# Editing a nanobody against a FaeA/PapI family regulator

The target was a FaeA/PapI family transcriptional regulator from Escherichia coli.

Target sequence: MIEREIINWMILQRENNGIVLLSTRDIANATNITIYQARGHLENLLRAGVIDRTPAARGTPVLWFLI

Starting nanobody, numbered sequentially along the chain: EVQLVESGGGLVQPGGSLTLSCAASGSSFDFNIMAWYRQAPGKKRELVAGIYNDGETLYMDSVKGRFTISRDNAKNSVYLQMNSLRAEDTAVYYCAASSKYSEDYYNVRTYWGQGTLVTVSS

Predicted starting complex, target first:
């Protein structure tokens, strides 16, 4: 399941590289899906309480992190 | 059941400092992440800072360099040192702690405190 791949990749970034905050583009590229598809999956994971996102700010992209 | 109790809120002048504390009690054990969120009147609750059980931290850009999150795993407690406070930091601050029910990463439970009010007034 693609959402499991997203979670696993986010875990690896934090554990292996100390990278906690990841963009929708980073996630799309890592899982070989479109940015549109990645956003849809990230919204599902957000609703499920598995991930959260940074506050919206002018000119600042939303970044995602594991809870 | 897990209970989170925040303390340390209050009234402070711009440029001032406060330390928020949050203690977890009940049958809670290993939280994957403990975090501070805040909610200003008329705004959505937003992340401020978080700290994982391995010590890795995250901060929203507007507080980076001013706020420091720290964790005492022996006390199941998390702290937020807030320096150089601004009027925009005025909000109710909530402690949150998240853990998993199982090895399935879809089964995350997040516990919330009742909040502590921070008012920064000139």
């Amino acid at each position: 399941m693609i959402e499991r791949e997203i979670i696993n990749w986010m875990i690896l970034q934090r554990e292996n590289n100390g990278i906690v905050l990841l963009s929708t583009r980073d996630i799309a590229n890592a899982t070989n899906i479109t940015i549109y598809q990645a956003r849809g999956h990230l919204e599902n994971l957000l609703r499920a309480g598995v991930i959260d996102r940074t506050p919206a700010a002018r000119g600042t992209p939303v970044l995602w992190f594991l809870i | 059941e897990v209970q989170l109790v925040e303390s340390g809120g209050g009234l402070v002048q711009p440029g001032g400092s406060l330390t928020l504390s949050c203690a977890a009690s009940g049958s809670s054990f290993d939280f994957n992440i403990m975090a501070w969120y805040r909610q200003a009147p008329g705004k959505k609750r937003e992340l401020v800072a978080g700290i994982y059980n391995d010590g890795e931290t995250l901060y929203m850009d507007s507080v980076k360099g001013r706020f420091t999150i720290s964790r005492d795993n022996a006390k199941n407690s998390v702290y937020l040192q807030m320096n150089s406070l601004r009027a925009e930091d005025t909000a109710v601050y909530y402690c949150a702690a998240s853990s998993k029910y199982s090895e399935d990463y879809y089964n995350v439970r997040t516990y919330w405190g009742q909040g502590t009010l921070v008012t920064v007034s000139s």

Every structure and effect reported here came from computational prediction, not measurement.

## E56→Q and L58→I

In the binder's CDR2, E56 lay against target G18 and V20, and L58 against V20 and F65. Once both edits were made, the predicted interaction was greatly strengthened, and this mutant became the template, the design on which further edits were made.

Q56 kept target V20, while I58 added L21 to the old leucine contacts. A better hydrophobic fit, the removal of a charge beside that patch, or both may have helped.

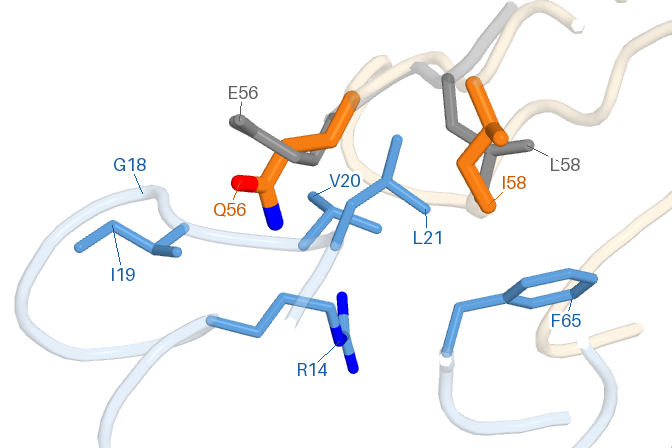
L58→I and E56→Q near target V20, L21 and F65, with old side chains gray, new ones orange and target residues blue. In every panel, a dashed line is a polar contact in that particular model; only those that persist from model to model count as bonds in the text.

## N32→H, Q56→E and E103→D

N32 in CDR1 hydrogen-bonded to the backbone of target I67, Q56 touched V20, and E103 in CDR3 had no stable partner. This mutant was predicted to perform far below the template.

No reliable binding arrangement emerged. Histidine may have disrupted the hydrogen bond, or the restored charge at 56 may have been unwelcome.

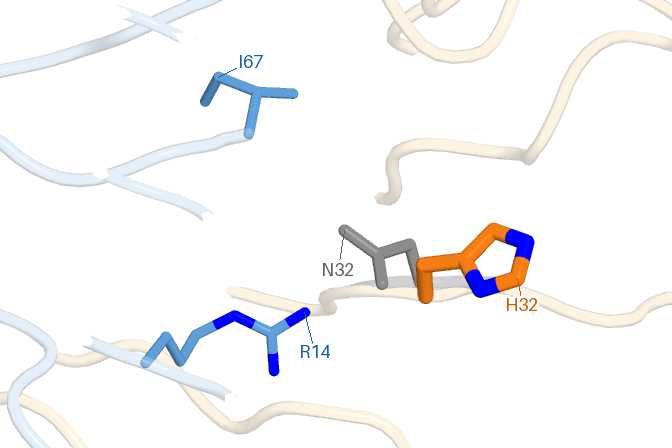
N32→H, overlaid on the template's pose, near target R14 and I67.

## Y52→Q and S98→L

Y52 in CDR2 rested on target R14, V20 and L66 and hydrogen-bonded to the L66 backbone, while S98 in CDR3 grazed I67. Together, the edits sharply weakened predicted binding.

The binder could not be placed with confidence. Glutamine gave up a broad aromatic surface and leucine added bulk, either of which could have hurt.

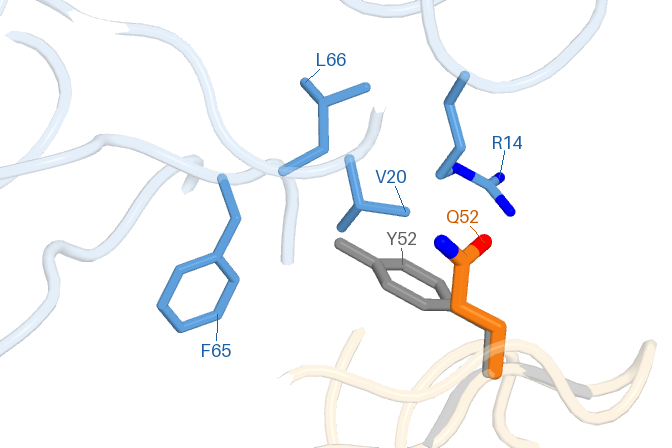
Y52→Q, overlaid on the template's pose, near target R14, V20 and L66.

## Y52→F and Y106→L

Y52 bonded to the target backbone at L66, and Y106 in CDR3 leaned on the target's helical L45. With these edits, the modelled association seemed to deteriorate badly.

F52 touched target R14, V20 and F65 but lacked the hydrogen bond, and L106 met V50 instead of L45. The smaller leucine may have filled its site poorly, though its effect was not isolated.

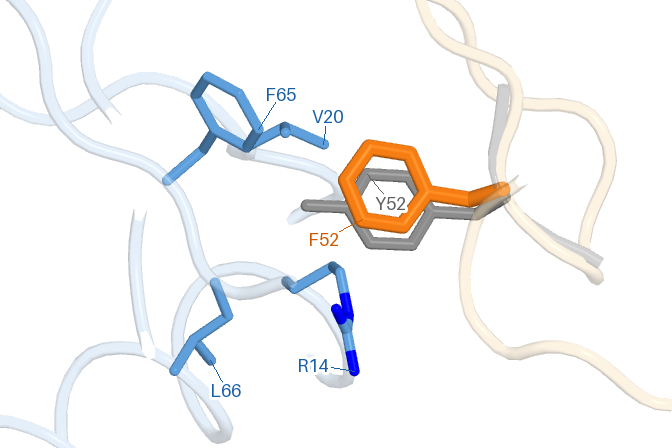
Y52→F among target R14, V20, F65 and L66.

## N32→Y, Y105→Q and V108→M

N32 bonded to the backbone of target I67; in CDR3, Y105 covered target I7 and I11, and V108 touched I67. The predicted consequence for complex formation was a large loss.

The new contacts were uncertain. Polar glutamine was plausibly a poor partner for two isoleucines, and the other edits both enlarged side chains beside target I67.

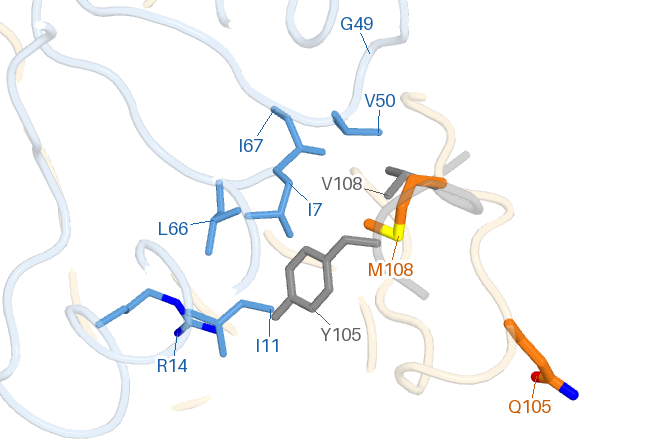
Y105→Q and V108→M, overlaid on the template's pose, near target I7, I11 and I67.

## Y52→F and E103→D

Y52 engaged target R14, V20 and L66, whereas E103 made no lasting contact. Once these conservative edits were made, the computed interaction was severely undermined.

No dependable pose remained to show whether the missing hydroxyl or the shorter acid was responsible.

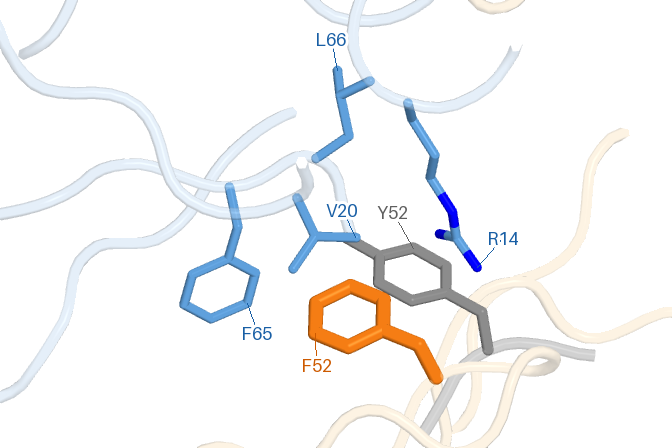
Y52→F beside target R14, V20 and L66.

## N32→D and S98→T

Both binder residues faced target I67, N32 bonding to its backbone and S98 just brushing it. In the prediction, the mutant underperformed the template.

T98 settled against I67, but D32 held no consistent contact, and binder D54 lost its salt bridge to target R14. Because I67 ended the target chain, its terminal carboxylate may have repelled the aspartate.

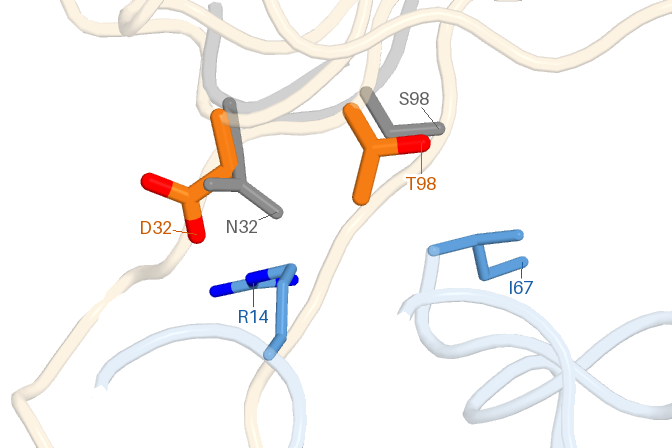
N32→D and S98→T near target R14 and I67.

## S98→T and V108→I

S98 skimmed target I67, and V108 sat against it. Adding a carbon to each weakened predicted binding.

T98 made firmer contact with I67, while I108 only grazed target G49, V50 and I67. The larger side chains may have competed for limited room.

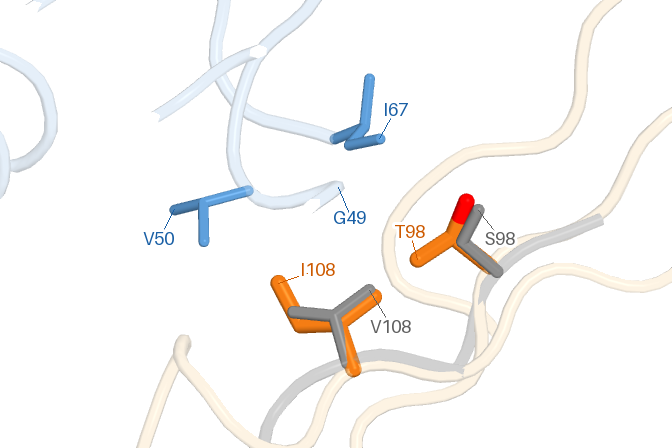
V108→I and S98→T near target G49, V50 and I67.

## I58→E and D104→P

I58 nestled against target V20, L21 and F65, and D104 in CDR3 had no regular partner. With this pair, the modelled association appeared to worsen greatly.

The binder found no convincing placement. A charge on that hydrophobic patch was probably costly, although proline could also have distorted the loop.

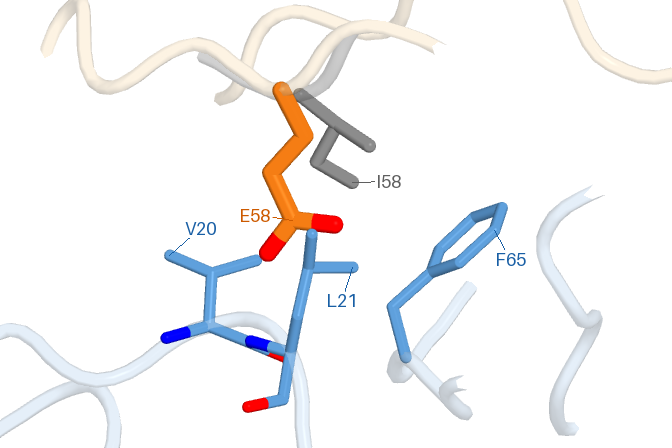
I58→E, overlaid on the template's pose, near target V20, L21 and F65.

## Y52→F and Y105→W

Y52 held the backbone of target L66, and Y105 lay across I7 and I11. For complex formation, the computed result was a heavy loss.

The geometry was too uncertain to explain it. Tryptophan may have been too bulky beside the target helix, but position 52 had changed too.

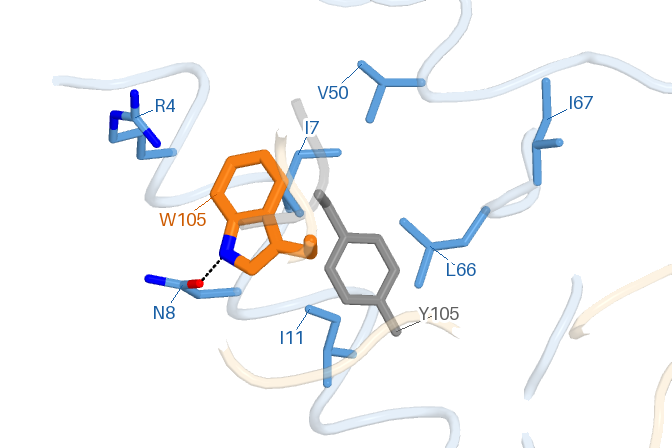
Y105→W near target R4, I7, N8 and I11.

## Y105→P and Y106→F

These neighbouring tyrosines faced target helices, Y105 at I7 and I11 and Y106 at L45. Once both were replaced, the predicted interaction was strengthened, and the mutant became the template.

P105 touched only target I7, but F106 reached R4, L45 and V50. Proline may have stiffened CDR3, while a ring without a hydroxyl may have suited the largely nonpolar site.

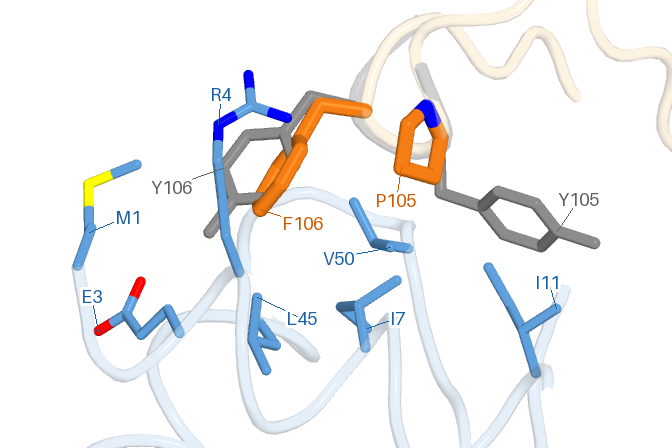
Y106→F and Y105→P among target R4, I7, L45 and V50.

## Q56→S and S98→R

In the new template, Q56 touched target V20 and hydrogen-bonded to the G18 backbone, while S98 lightly met I67. The mutant was predicted to fall far short of the template.

No trustworthy complex resulted. Serine may have been too short to reach its partners, or arginine too large for its space.

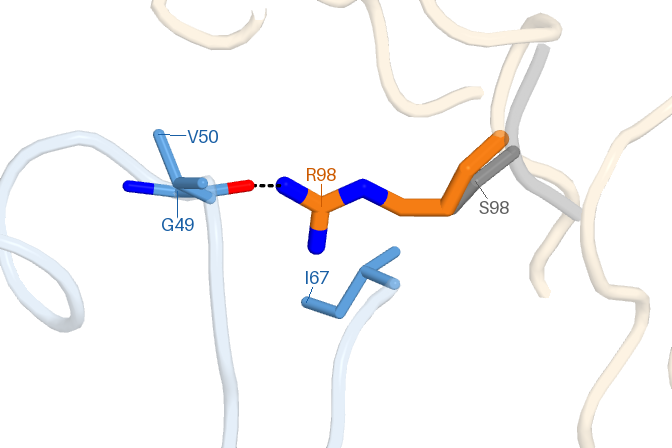
S98→R near target G49, V50 and I67.

## Q56→E and P105→Y

Q56 contacted target G18 and V20, and P105 rested on I7. Restoring both starting residues greatly weakened modelled binding.

E56 scarcely reached G18 and V20, while Y105 again covered target I7 and I11. Regaining a contact was thus not enough; the charge at 56 or a looser loop may have outweighed it.

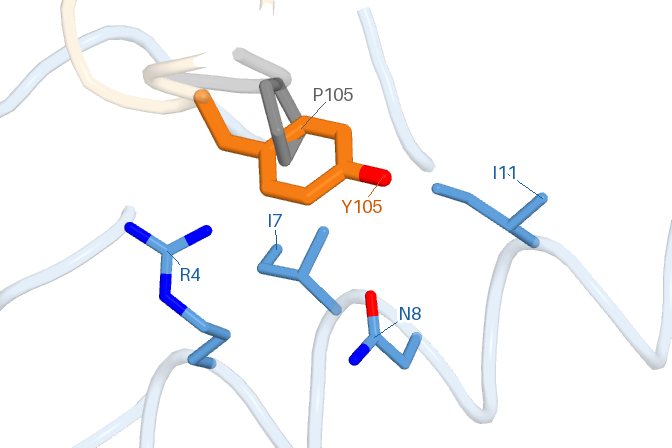
P105→Y beside target R4, I7, N8 and I11.

## Y52→M and D54→E

Y52 lay on target R14 and V20 and bonded to L66, and nearby D54 formed a salt bridge with R14. With these CDR2 edits, the computed association seemed to decline steeply.

The binder's position was unresolved. Flexible methionine may have been a poor substitute for a flat ring, and the longer acid may have misaligned the bridge.

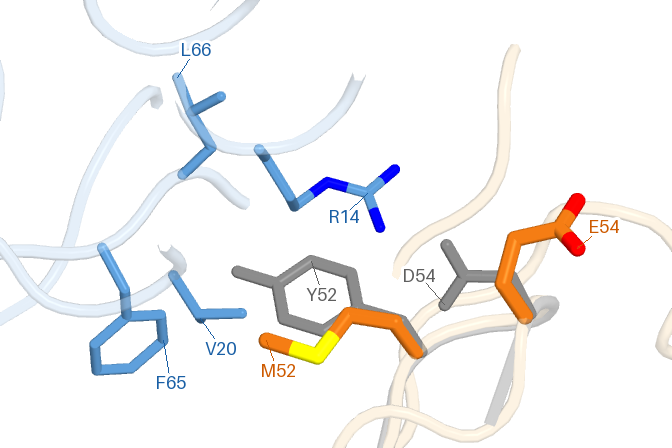
Y52→M and D54→E, overlaid on the template's pose, near target R14, V20 and L66.

## Y52→F and S98→D

Y52 bonded to the backbone of target L66, and S98 sat at the edge of I67. The expected consequence for the complex was a large loss.

No contacts could be assigned reliably. An acid near the target's C-terminus may have been unfavourable, although the lost hydroxyl could not be excluded.

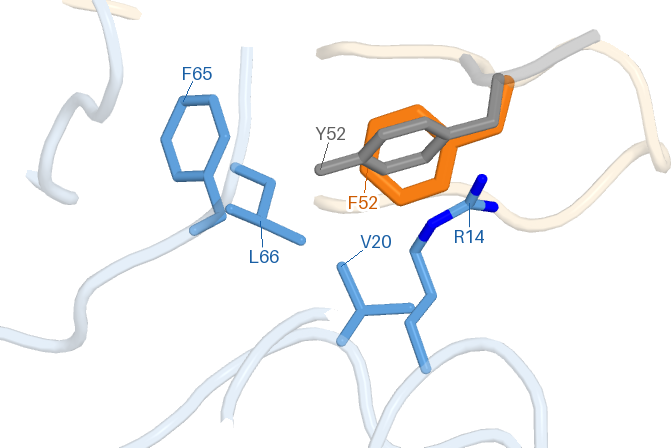
Y52→F, overlaid on the template's pose, near target R14, V20 and L66.

## N32→H, Y52→F and F106→L

N32 and Y52 bonded to the target backbone at I67 and L66, and F106 pressed on R4, L45 and V50. Once all three edits were made, the predicted interaction was badly undermined.

Without a credible pose, the cause stayed open. Both mutants carrying L106 had fared poorly, suggesting a need for a ring, but both also carried F52.

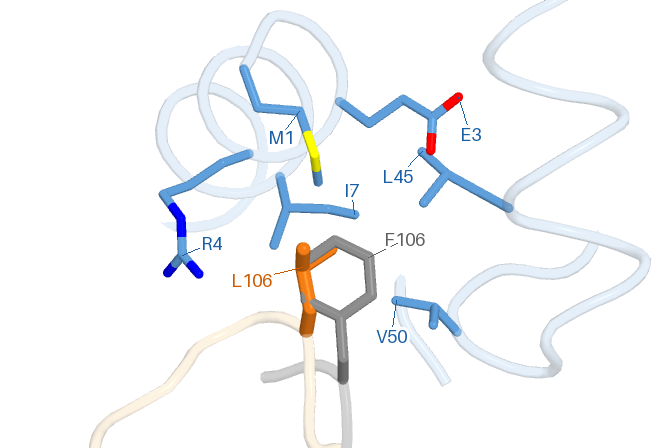
F106→L among target R4, I7, L45 and V50.

## I33→Y, Y52→F and Y101→L

I33 in CDR1 touched target F65 and I67, Y52 engaged R14, V20 and the L66 backbone, and Y101 in CDR3 had no persistent contact. The mutant was predicted to outperform the template and replaced it.

Y33 kept target F65 and I67, and F52 spread over R14, V20, F65 and I67, while L101 still lacked a partner. Binder P105 gained target I11, and binder V108 lost I67.

Every earlier mutant with Y52→F had lost heavily, yet the hydrogen bond proved dispensable here. The rings at 33 and 52 may have fitted the shared surface together, though no single edit could be credited.

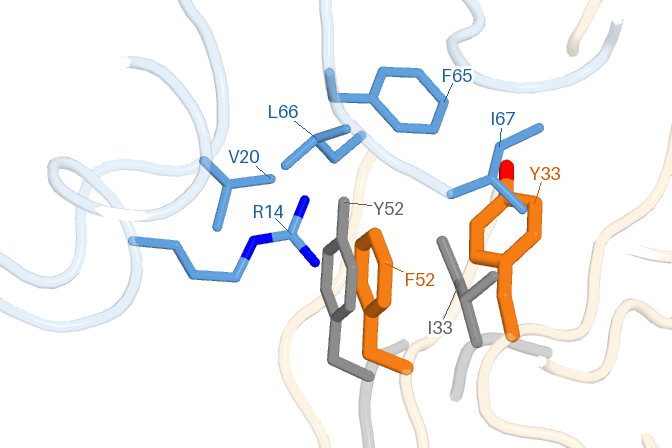
Y52→F and I33→Y against target R14, V20, F65 and I67.

## Y33→F and P105→I

Y33 covered target F65 and I67, and P105 met I7 and I11. The two edits markedly weakened predicted binding, leaving it far below the template's.

F33 kept the same partners, so its contacts explained nothing. I105 touched target R4 and I7 but left I11, perhaps because the loop shifted without proline's constraint.

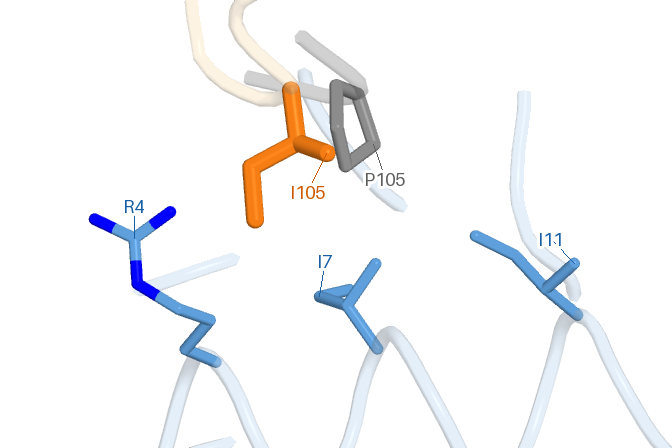
P105→I beside target R4, I7 and I11.

## Q56→W and F106→D

Q56 now only brushed target G18 and V20, whereas F106 sat among E3, R4, I7, L45 and V50. With these edits, the modelled association seemed to deteriorate severely.

No clear binding mode survived. Swapping a well-surrounded ring for a small acid was the likelier cause, though bulky tryptophan may have contributed.

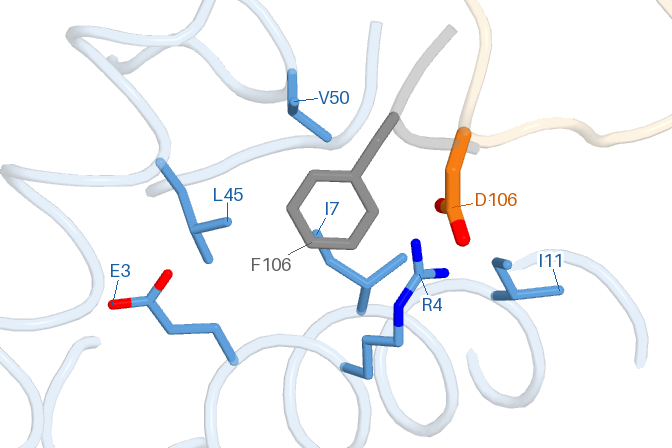
F106→D, overlaid on the template's pose, near target R4, I7, L45 and V50.

## The final design and what the target wanted

The best design carried I33→Y, Y52→F, E56→Q, L58→I, Y101→L, Y105→P and Y106→F. It had a confidently modelled interface and was predicted to bind far better than the start.

Final sequence: EVQLVESGGGLVQPGGSLTLSCAASGSSFDFNYMAWYRQAPGKKRELVAGIFNDGQTIYMDSVKGRFTISRDNAKNSVYLQMNSLRAEDTAVYYCAASSKLSEDPFNVRTYWGQGTLVTVSS

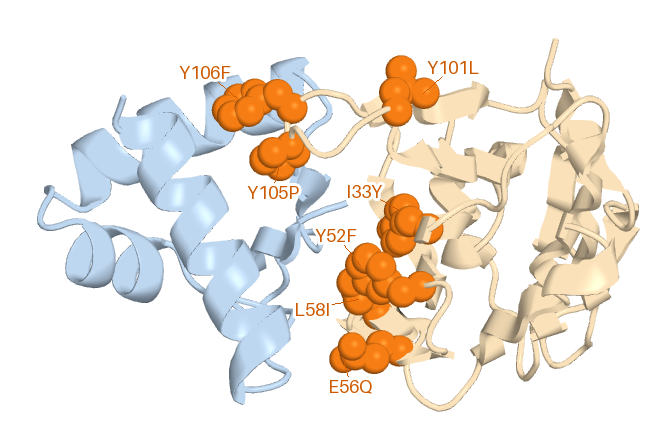
The whole final complex, with the target pale blue, the binder pale orange and side chains differing from the start as orange spheres.

The predictions favoured covering two mostly hydrophobic areas. Around target V20, L21, F65 and I67, they preferred aromatic rings at binder positions 33 and 52 and a branched nonpolar residue at 58, with F52 succeeding only alongside Y33 and L101. Around target I7, I11, L45 and V50, they preferred a compact proline at 105 followed by phenylalanine at 106.

The binder's unedited framework added L47 on target F65, M60 on P55, and hydrogen bonds from Y37 to target D52 and from D61 to target T60. In CDR3, D104 formed a salt bridge with target R4.

The predictions also favoured keeping binder N32, a neutral Q56 and a small S98. They disfavoured mutants with acids at 32, 56, 58, 98 or 106, or without a ring at 52 or 106. Since edits always came in groups, these preferences were best supported as combinations.